User: How does this starting minibinder sit on its target, a bacterial protein called probable N-acetyltransferase 14?

Target: MDLLLLADPSEKLIAQYLRRGDCYVAKTEDGDFVGVYVLLPTRPDTAELVNVAVDERHQGNGIGKALVLHAIDTARREGYRTIEAGTGNSSVGQLALYQKCGFRIVGVDLDFFARHYDEPIFENGIRCRDMIRMSQDL

Starting binder: MEDIRKSNNDEELLKAYIFLIVFDILKANGPDLKSESMPKEEREEIAEEAQEYFKEKGIDVSKEEILELIEQFLRSFKIRR

A model of the two together, with the target as the first chain:
């Protein structure tokens, strides 16, 4: 699989999210990035957590949970009534993380990733096809 | 100790953009740490697209600076337990 083909759709989506949303970064005291999330207003009372990325050295050490909990608190403080998140059907770890942080599954956008990528994407031995939509009341 | 803060400048936004892209590419390649296997050609294309994106925002950043960020984040994602 050509890595460049995978990067092009991601670049377009990330650029849209950064243009419209608020970007939050987690750094060490030395200034090294260890995590990033983007919070995007989607409707008057709703924000979406559109990207959560964590440095692999800190995976499983609670930084991902800290980022998600921070996003929830930020959305609450900014007056949103709902925070939404989405993850691929193949992203078992993210599904678990979001549920541990209080998100519930509320819908599925079938073939979301097939529409954005020309080649099959696999994660955890599972083909990534669908966007699992999740939400939490604030 | 990690601090979580809203990004407040163009340099941080560039770093966040590259961080998210590298993360998505490595995630799509599965659990194997093949981050150092991203070909030079692909890194240069990512740097070129990122430079173009920020130029449209009125931000001049060299391709070399972006390549250094890509390399930094690839190294960051390389370490295993």
């Amino acid at each position: 699989m050509d890595l460049l083909l995978l990067a092009d759709p991601s670049e377009k989506l990330i650029a849209q999210y950064l243009r419209r949303g608020d970007c939050y970064v987690a750094k060490t005291e030395d200034g090294d990035f260890v995590g990033v999330y983007v919070l995007l207003p989607t409707r008057p009372d709703t924000a979406e957590l559109v990207n959560v990325a964590v440095d692999e050295r800190h995976q499983g050490n609670g930084i991902g949970k800290a980022l998600v909990l921070h996003a929830i608190d930020t959305a609450r403080r900014e007056g949103y009534r709902t925070i939404e998140a989405g993850t691929g059907n193949s992203s078992v770890g993210q599904l678990a993380l979001y549920q541990k942080c209080g998100f519930r599954i509320v819908g599925v956008d079938l073939d979301f990733f097939a529409r954005h990528y020309d080649e099959p994407i696999f994660e955890n031995g599972i083909r990534c096809r669908d966007m699992i939509r999740m939400s939490q009341d604030l | 100790m990690e601090d979580i803060r809203k990004s407040n400048n163009d340099e941080e936004l560039l770093k966040a953009y590259i961080f998210l892209i590298v993360f998505d590419i490595l995630k799509a390649n599965g659990p194997d740490l093949k981050s150092e296997s991203m070909p030079k050609e692909e890194r240069e294309e990512i740097a070129e697209e990122a430079q173009e994106y920020f130029k449209e925002k009125g931000i001049d950043v060299s391709k070399e600076e972006i390549l250094e960020l890509i390399e930094q984040f690839l190294r960051s994602f390389k370490i295993r337990r």

Reply: The structures and binding outcomes here are predictions, with no experimental measurements behind them. Binder residues 3 to 7 pair, backbone to backbone, with the target strand from Cys23 to Lys27. The binder's first helix lays Tyr17, Phe19 and Leu20 across a hydrophobic surface that includes target Ile14, Leu18, Phe33 and Val36, while its other two helices touch the flanks.

User: Should the binder mutation K27R go into affinity maturation?

Reply: It's optional; predicted binding seems unaffected, so the start remains the running best. Binder Lys27 hydrogen-bonds to target Ser91 and Gln94 and forms a salt bridge with target Glu123. Arginine only grazes them, suggesting those links contribute little.

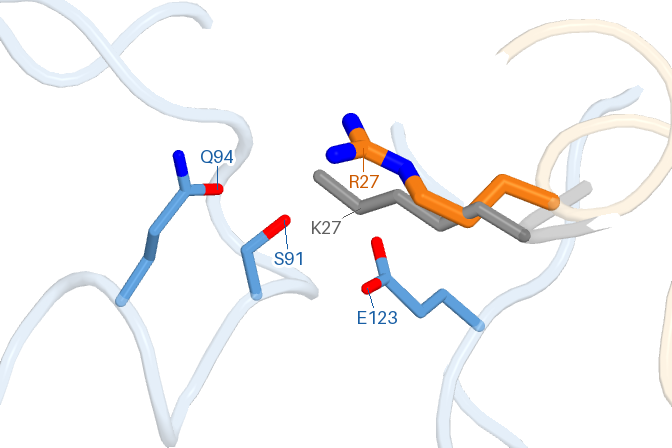
K27R near target Ser91, Gln94 and Glu123, with the old side chain gray, the new one orange and target residues blue. Only one of the repeated predictions is pictured each time, with dashes for its possible hydrogen bonds; the text goes by what most predictions agree on, which may be fewer bonds.

User: What happens to affinity with I4H?

Reply: Predicted affinity falls sharply. Binder Ile4 nestles among target Ala26, Ala66, Leu67 and His70. This candidate cannot be placed reliably, but polar histidine probably suits that largely hydrophobic pocket poorly.

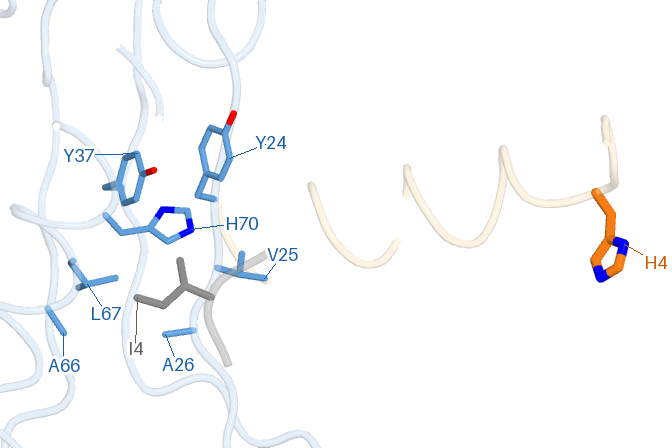
I4H laid onto the earlier pose, near target Ala26, Ala66, Leu67 and His70.

User: Does M1H/E2F/I79R make a weaker binder?

Reply: A stronger one, by prediction, and it becomes the running best. Binder Phe2 keeps glutamate's contacts with target Val34 and Ile63 and adds target Ala66, plausibly a better match for that nonpolar patch. Binder His1 stays peripheral, while Arg79 puts a like charge beside target Arg57. No mutation can be credited alone.

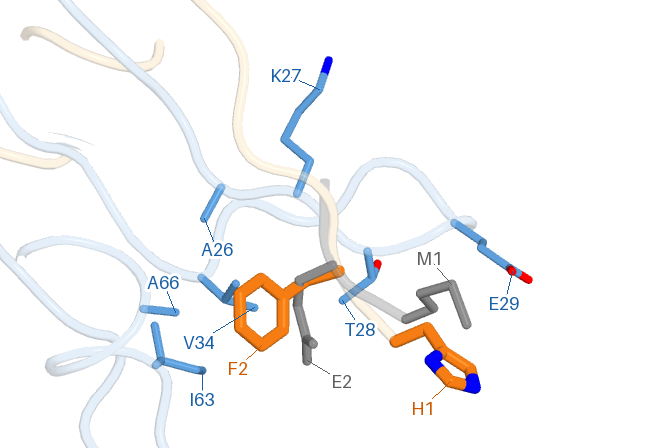
E2F and M1H near target Glu29, Val34, Ile63 and Ala66.

User: Is L13V/D24S/K27Y worth carrying forward?

Reply: No; it seems to undermine modelled binding. Shortening binder Leu13 loses its contact with target Cys23, which may be the cost. Binder positions 24 and 27 only skim the target, before and after.

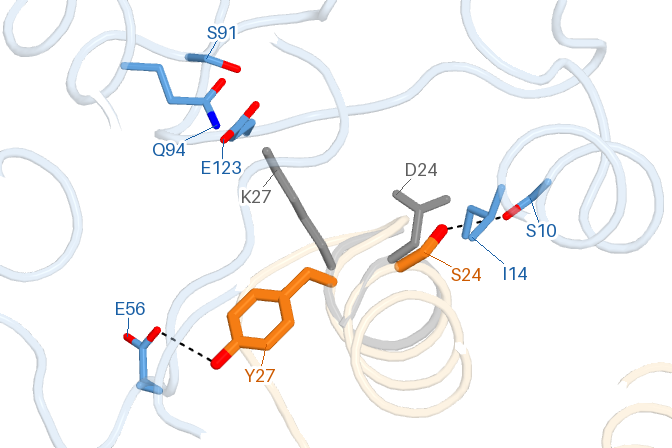
K27Y and D24S near target Ser10, Ile14, Glu56 and Gln94.

User: How does affinity respond to F23P/D24A/Y53N?

Reply: It is predicted to fall. Binder Pro23 loses phenylalanine's contact with target Ala53 and may distort the helix. Binder Ala24 makes no lasting contact, and Asn53 keeps target Ala15 but loses target Arg19. Their separate effects are unknown.

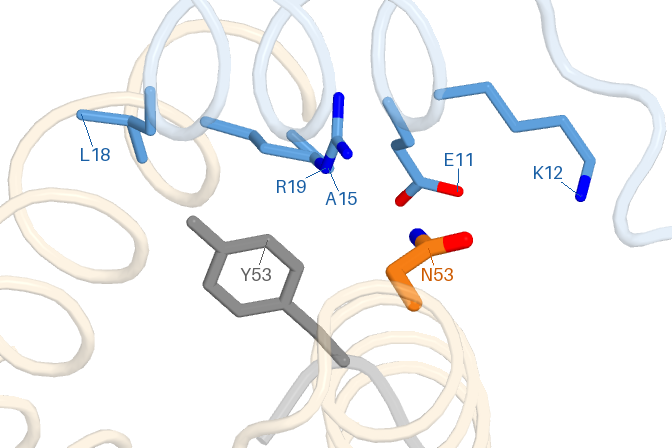
Y53N near target Ala15, Leu18 and Arg19.

User: Would E12M/F23Y/D24H weaken binding?

Reply: Yes, computed binding is weaker. Replacing binder Glu12 removes a salt bridge to target Lys27, a possible cause. Binder Tyr23 still meets target Ala53 and binder His24 gains a hydrogen bond to target Asn51, apparently without compensating.

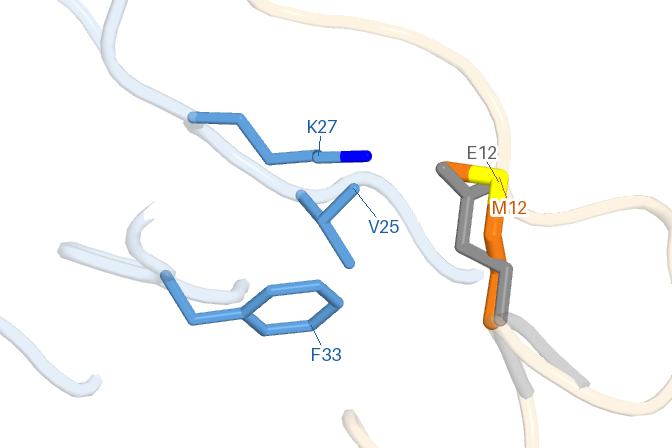
E12M near target Val25, Lys27 and Phe33.

User: Does Y53F belong in affinity maturation?

Reply: Yes; it seems to boost predicted binding and joins the running best. Binder Tyr53 rests against target Ala15 and Arg19; phenylalanine keeps both and adds target Leu18. Shedding the hydroxyl may let the ring settle better against this helix.

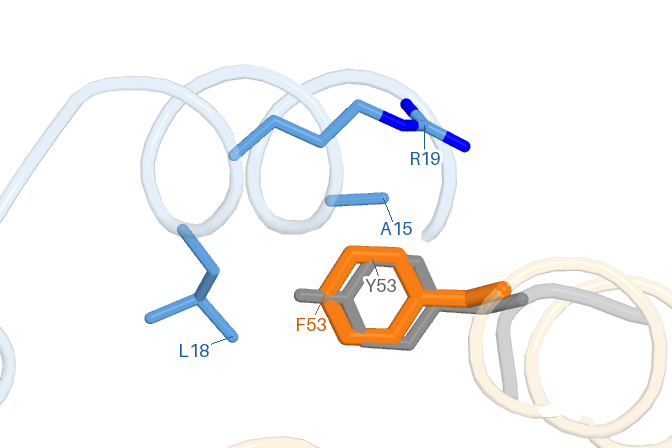
Y53F near target Ala15, Leu18 and Arg19.

User: What does Q72K do to affinity?

Reply: Modelled affinity holds steady, and the mutation isn't kept. Neither glutamine nor lysine at this spot on the binder's third helix engages the target consistently.

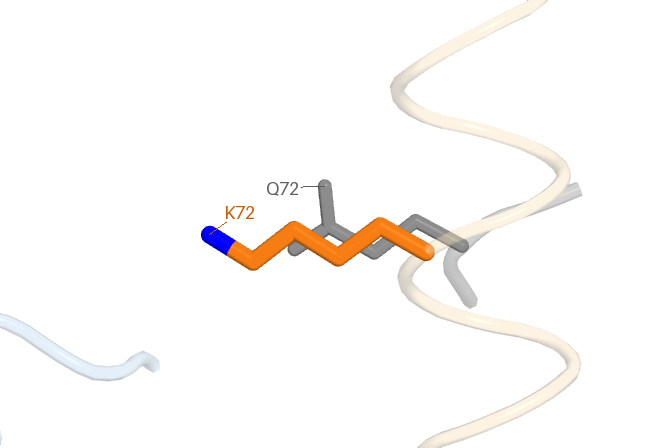
Q72K, with no target residue close enough to draw.

User: Is the A28E/S76Q/R80N candidate any weaker?

Reply: No, it is predicted to be stronger and becomes the running best. Binder Ser76 hydrogen-bonds to target Asp55 and Arg57; the longer glutamine bonds to target Asp55 and the backbone of target Phe33. Binder Asn80 newly leans on target Arg57, and removing arginine may ease repulsion there. Binder position 28 stays marginal. The gain belongs to the set.

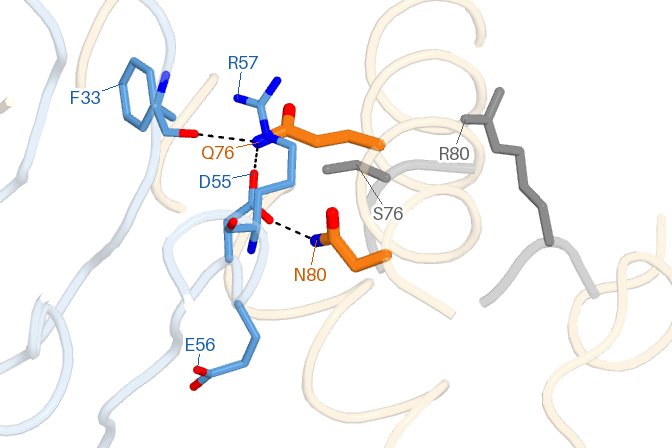
S76Q and R80N near target Phe33, Asp55 and Arg57.

User: Should L20Q/F23Y/D24F go forward?

Reply: No; it is expected to undermine binding. Binder Gln20 keeps leucine's neighbors, target Ile14, Val36 and Asn51, and hydrogen-bonds to the last, but burying an amide may be costly. Binder Phe24 loses aspartate's hydrogen bond to target Ser10, while binder Tyr23 stays on target Ala53.

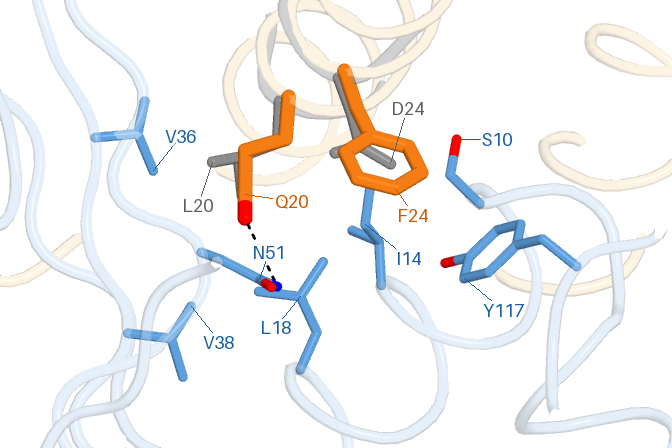
L20Q and D24F near target Ser10, Ile14, Val36 and Asn51.

User: What happens to affinity when P31M is introduced?

Reply: Computed affinity falls steeply. Neither residue in this binder loop holds the target, yet the pose shifts and binder Tyr17 loses its hydrogen bond to the backbone of target Glu11. Direct contacts at position 31 don't explain the drop.

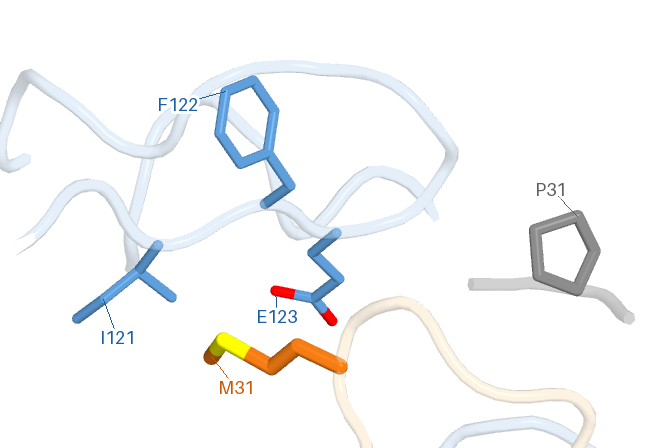
P31M near target Ile121, Phe122 and Glu123, with the old binder laid onto the new pose.

User: Does K27R/P31M/F73Y weaken the binder?

Reply: No, predicted binding is equivalent, so the running best stands. Binder Arg27 retains the hydrogen bond to target Gln94, and binder Tyr73, like phenylalanine, only brushes target Phe33. Methionine at 31 is tolerated in this combination, for reasons the contacts don't reveal.

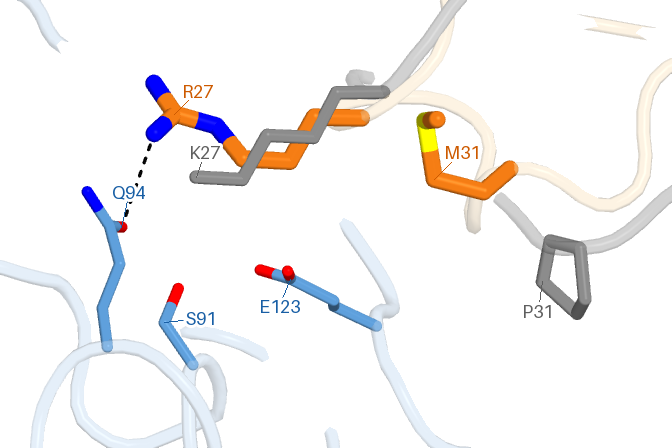
K27R and P31M near target Ser91, Gln94 and Glu123.

User: Should R5S/P31M/K57E enter affinity maturation?

Reply: No; it seems to undermine predicted binding severely. Binder Ser5 preserves the backbone bond to target Val25 and removes a like charge near target Lys27, while binder positions 31 and 57 stay off the target. Binder Tyr17 again loses its hydrogen bond. P31M may contribute, though its effect varies with context.

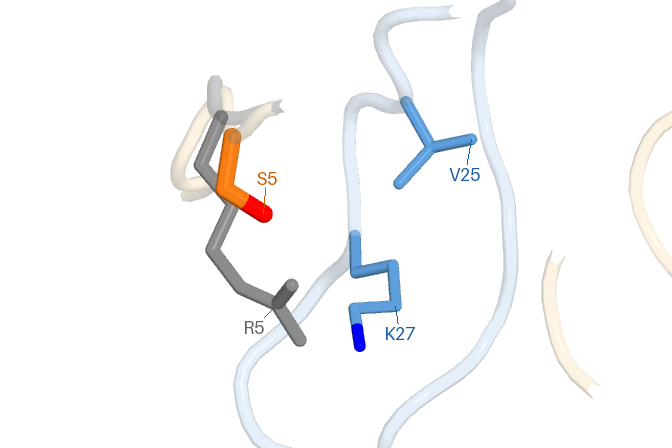
R5S near target Val25 and Lys27.

User: Where does affinity go with D3T/L13Y/L20K?

Reply: Far down, in the predictions. Binder Thr3 maintains strand pairing, but Tyr13 loses target Cys23, and binder Lys20 gives up leucine's packing against target Ile14 and Val36. A charge on that hydrophobic surface is a plausible cause, though not isolated.

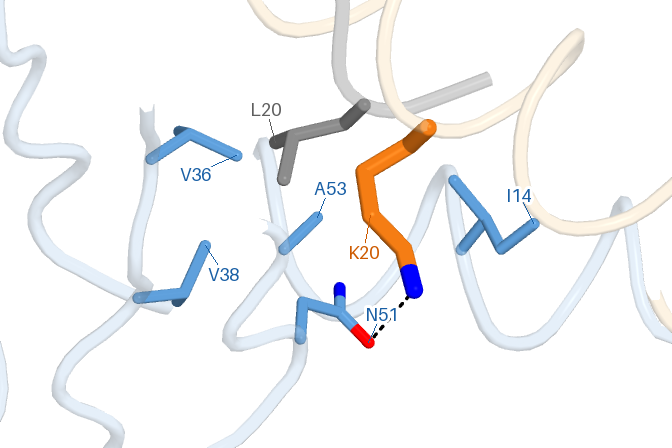
L20K near target Ile14, Val36 and Asn51.

User: Does K27R alone weaken the current running best?

Reply: Modelled binding is no weaker, just equivalent, and lysine stays. Arginine trades the hydrogen bond to target Gln94 for glancing contacts, again suggesting that bond matters little.

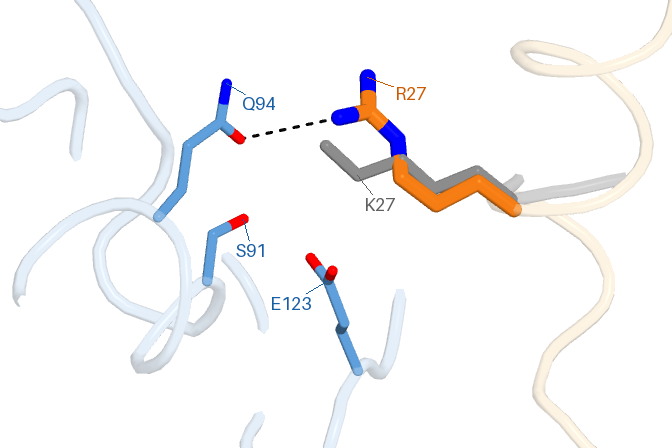
K27R near target Ser91, Gln94 and Glu123.

User: Is E12K/I21M/E28D worth including?

Reply: No; predicted binding suffers greatly. Reversing binder Glu12's charge removes its salt bridge to target Lys27 and its packing against target Val25, and may introduce repulsion. Binder Met21 loses isoleucine's contact with target Ile14, which could also matter, while binder Asp28 remains peripheral.

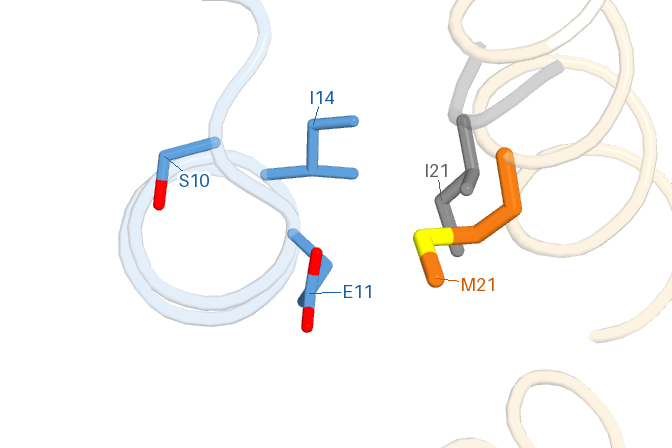
I21M near target Ser10, Glu11 and Ile14.

User: Which design is best overall?

Reply: The one carrying M1H/E2F/A28E/Y53F/S76Q/I79R/R80N. It is predicted to bind far better than the start, with a confidently modelled interface.

Final binder: HFDIRKSNNDEELLKAYIFLIVFDILKENGPDLKSESMPKEEREEIAEEAQEFFKEKGIDVSKEEILELIEQFLRQFKRNR

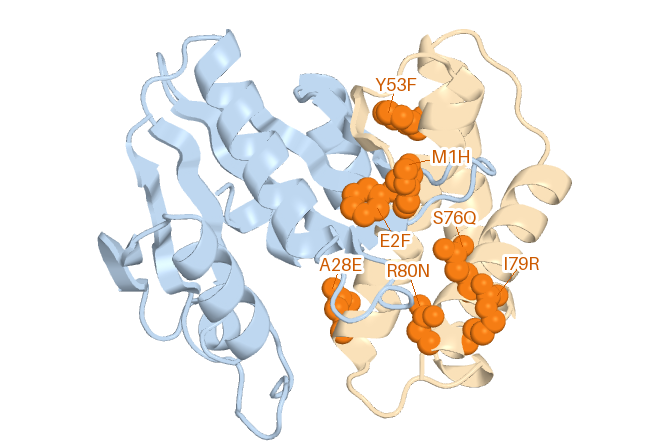
The final complex, with the target pale blue, the binder pale orange and side chains that differ from the start as orange spheres.

User: What does this target want from a binder?

Reply: The predictions favor a paired strand with hydrophobic anchors, binder Ile4 and probably Phe2, beside a helix presenting Leu13, Tyr17, Phe19, Leu20 and Ile21 to the target's nonpolar surface. On the flanks, they favor binder Phe53 against target Ala15, Leu18 and Arg19. Combined mutations also suggest keeping an acid at binder position 12 for target Lys27, and neutral amides at 76 and 80 near target Asp55 and Arg57.

The binder tolerates arginine at 27 and lysine at 72. The predictions argue against histidine at 4 and, in most combinations tried, methionine at 31. Less certainly, they also disfavor proline at 23, replacing Leu13, and polar or charged side chains at 20.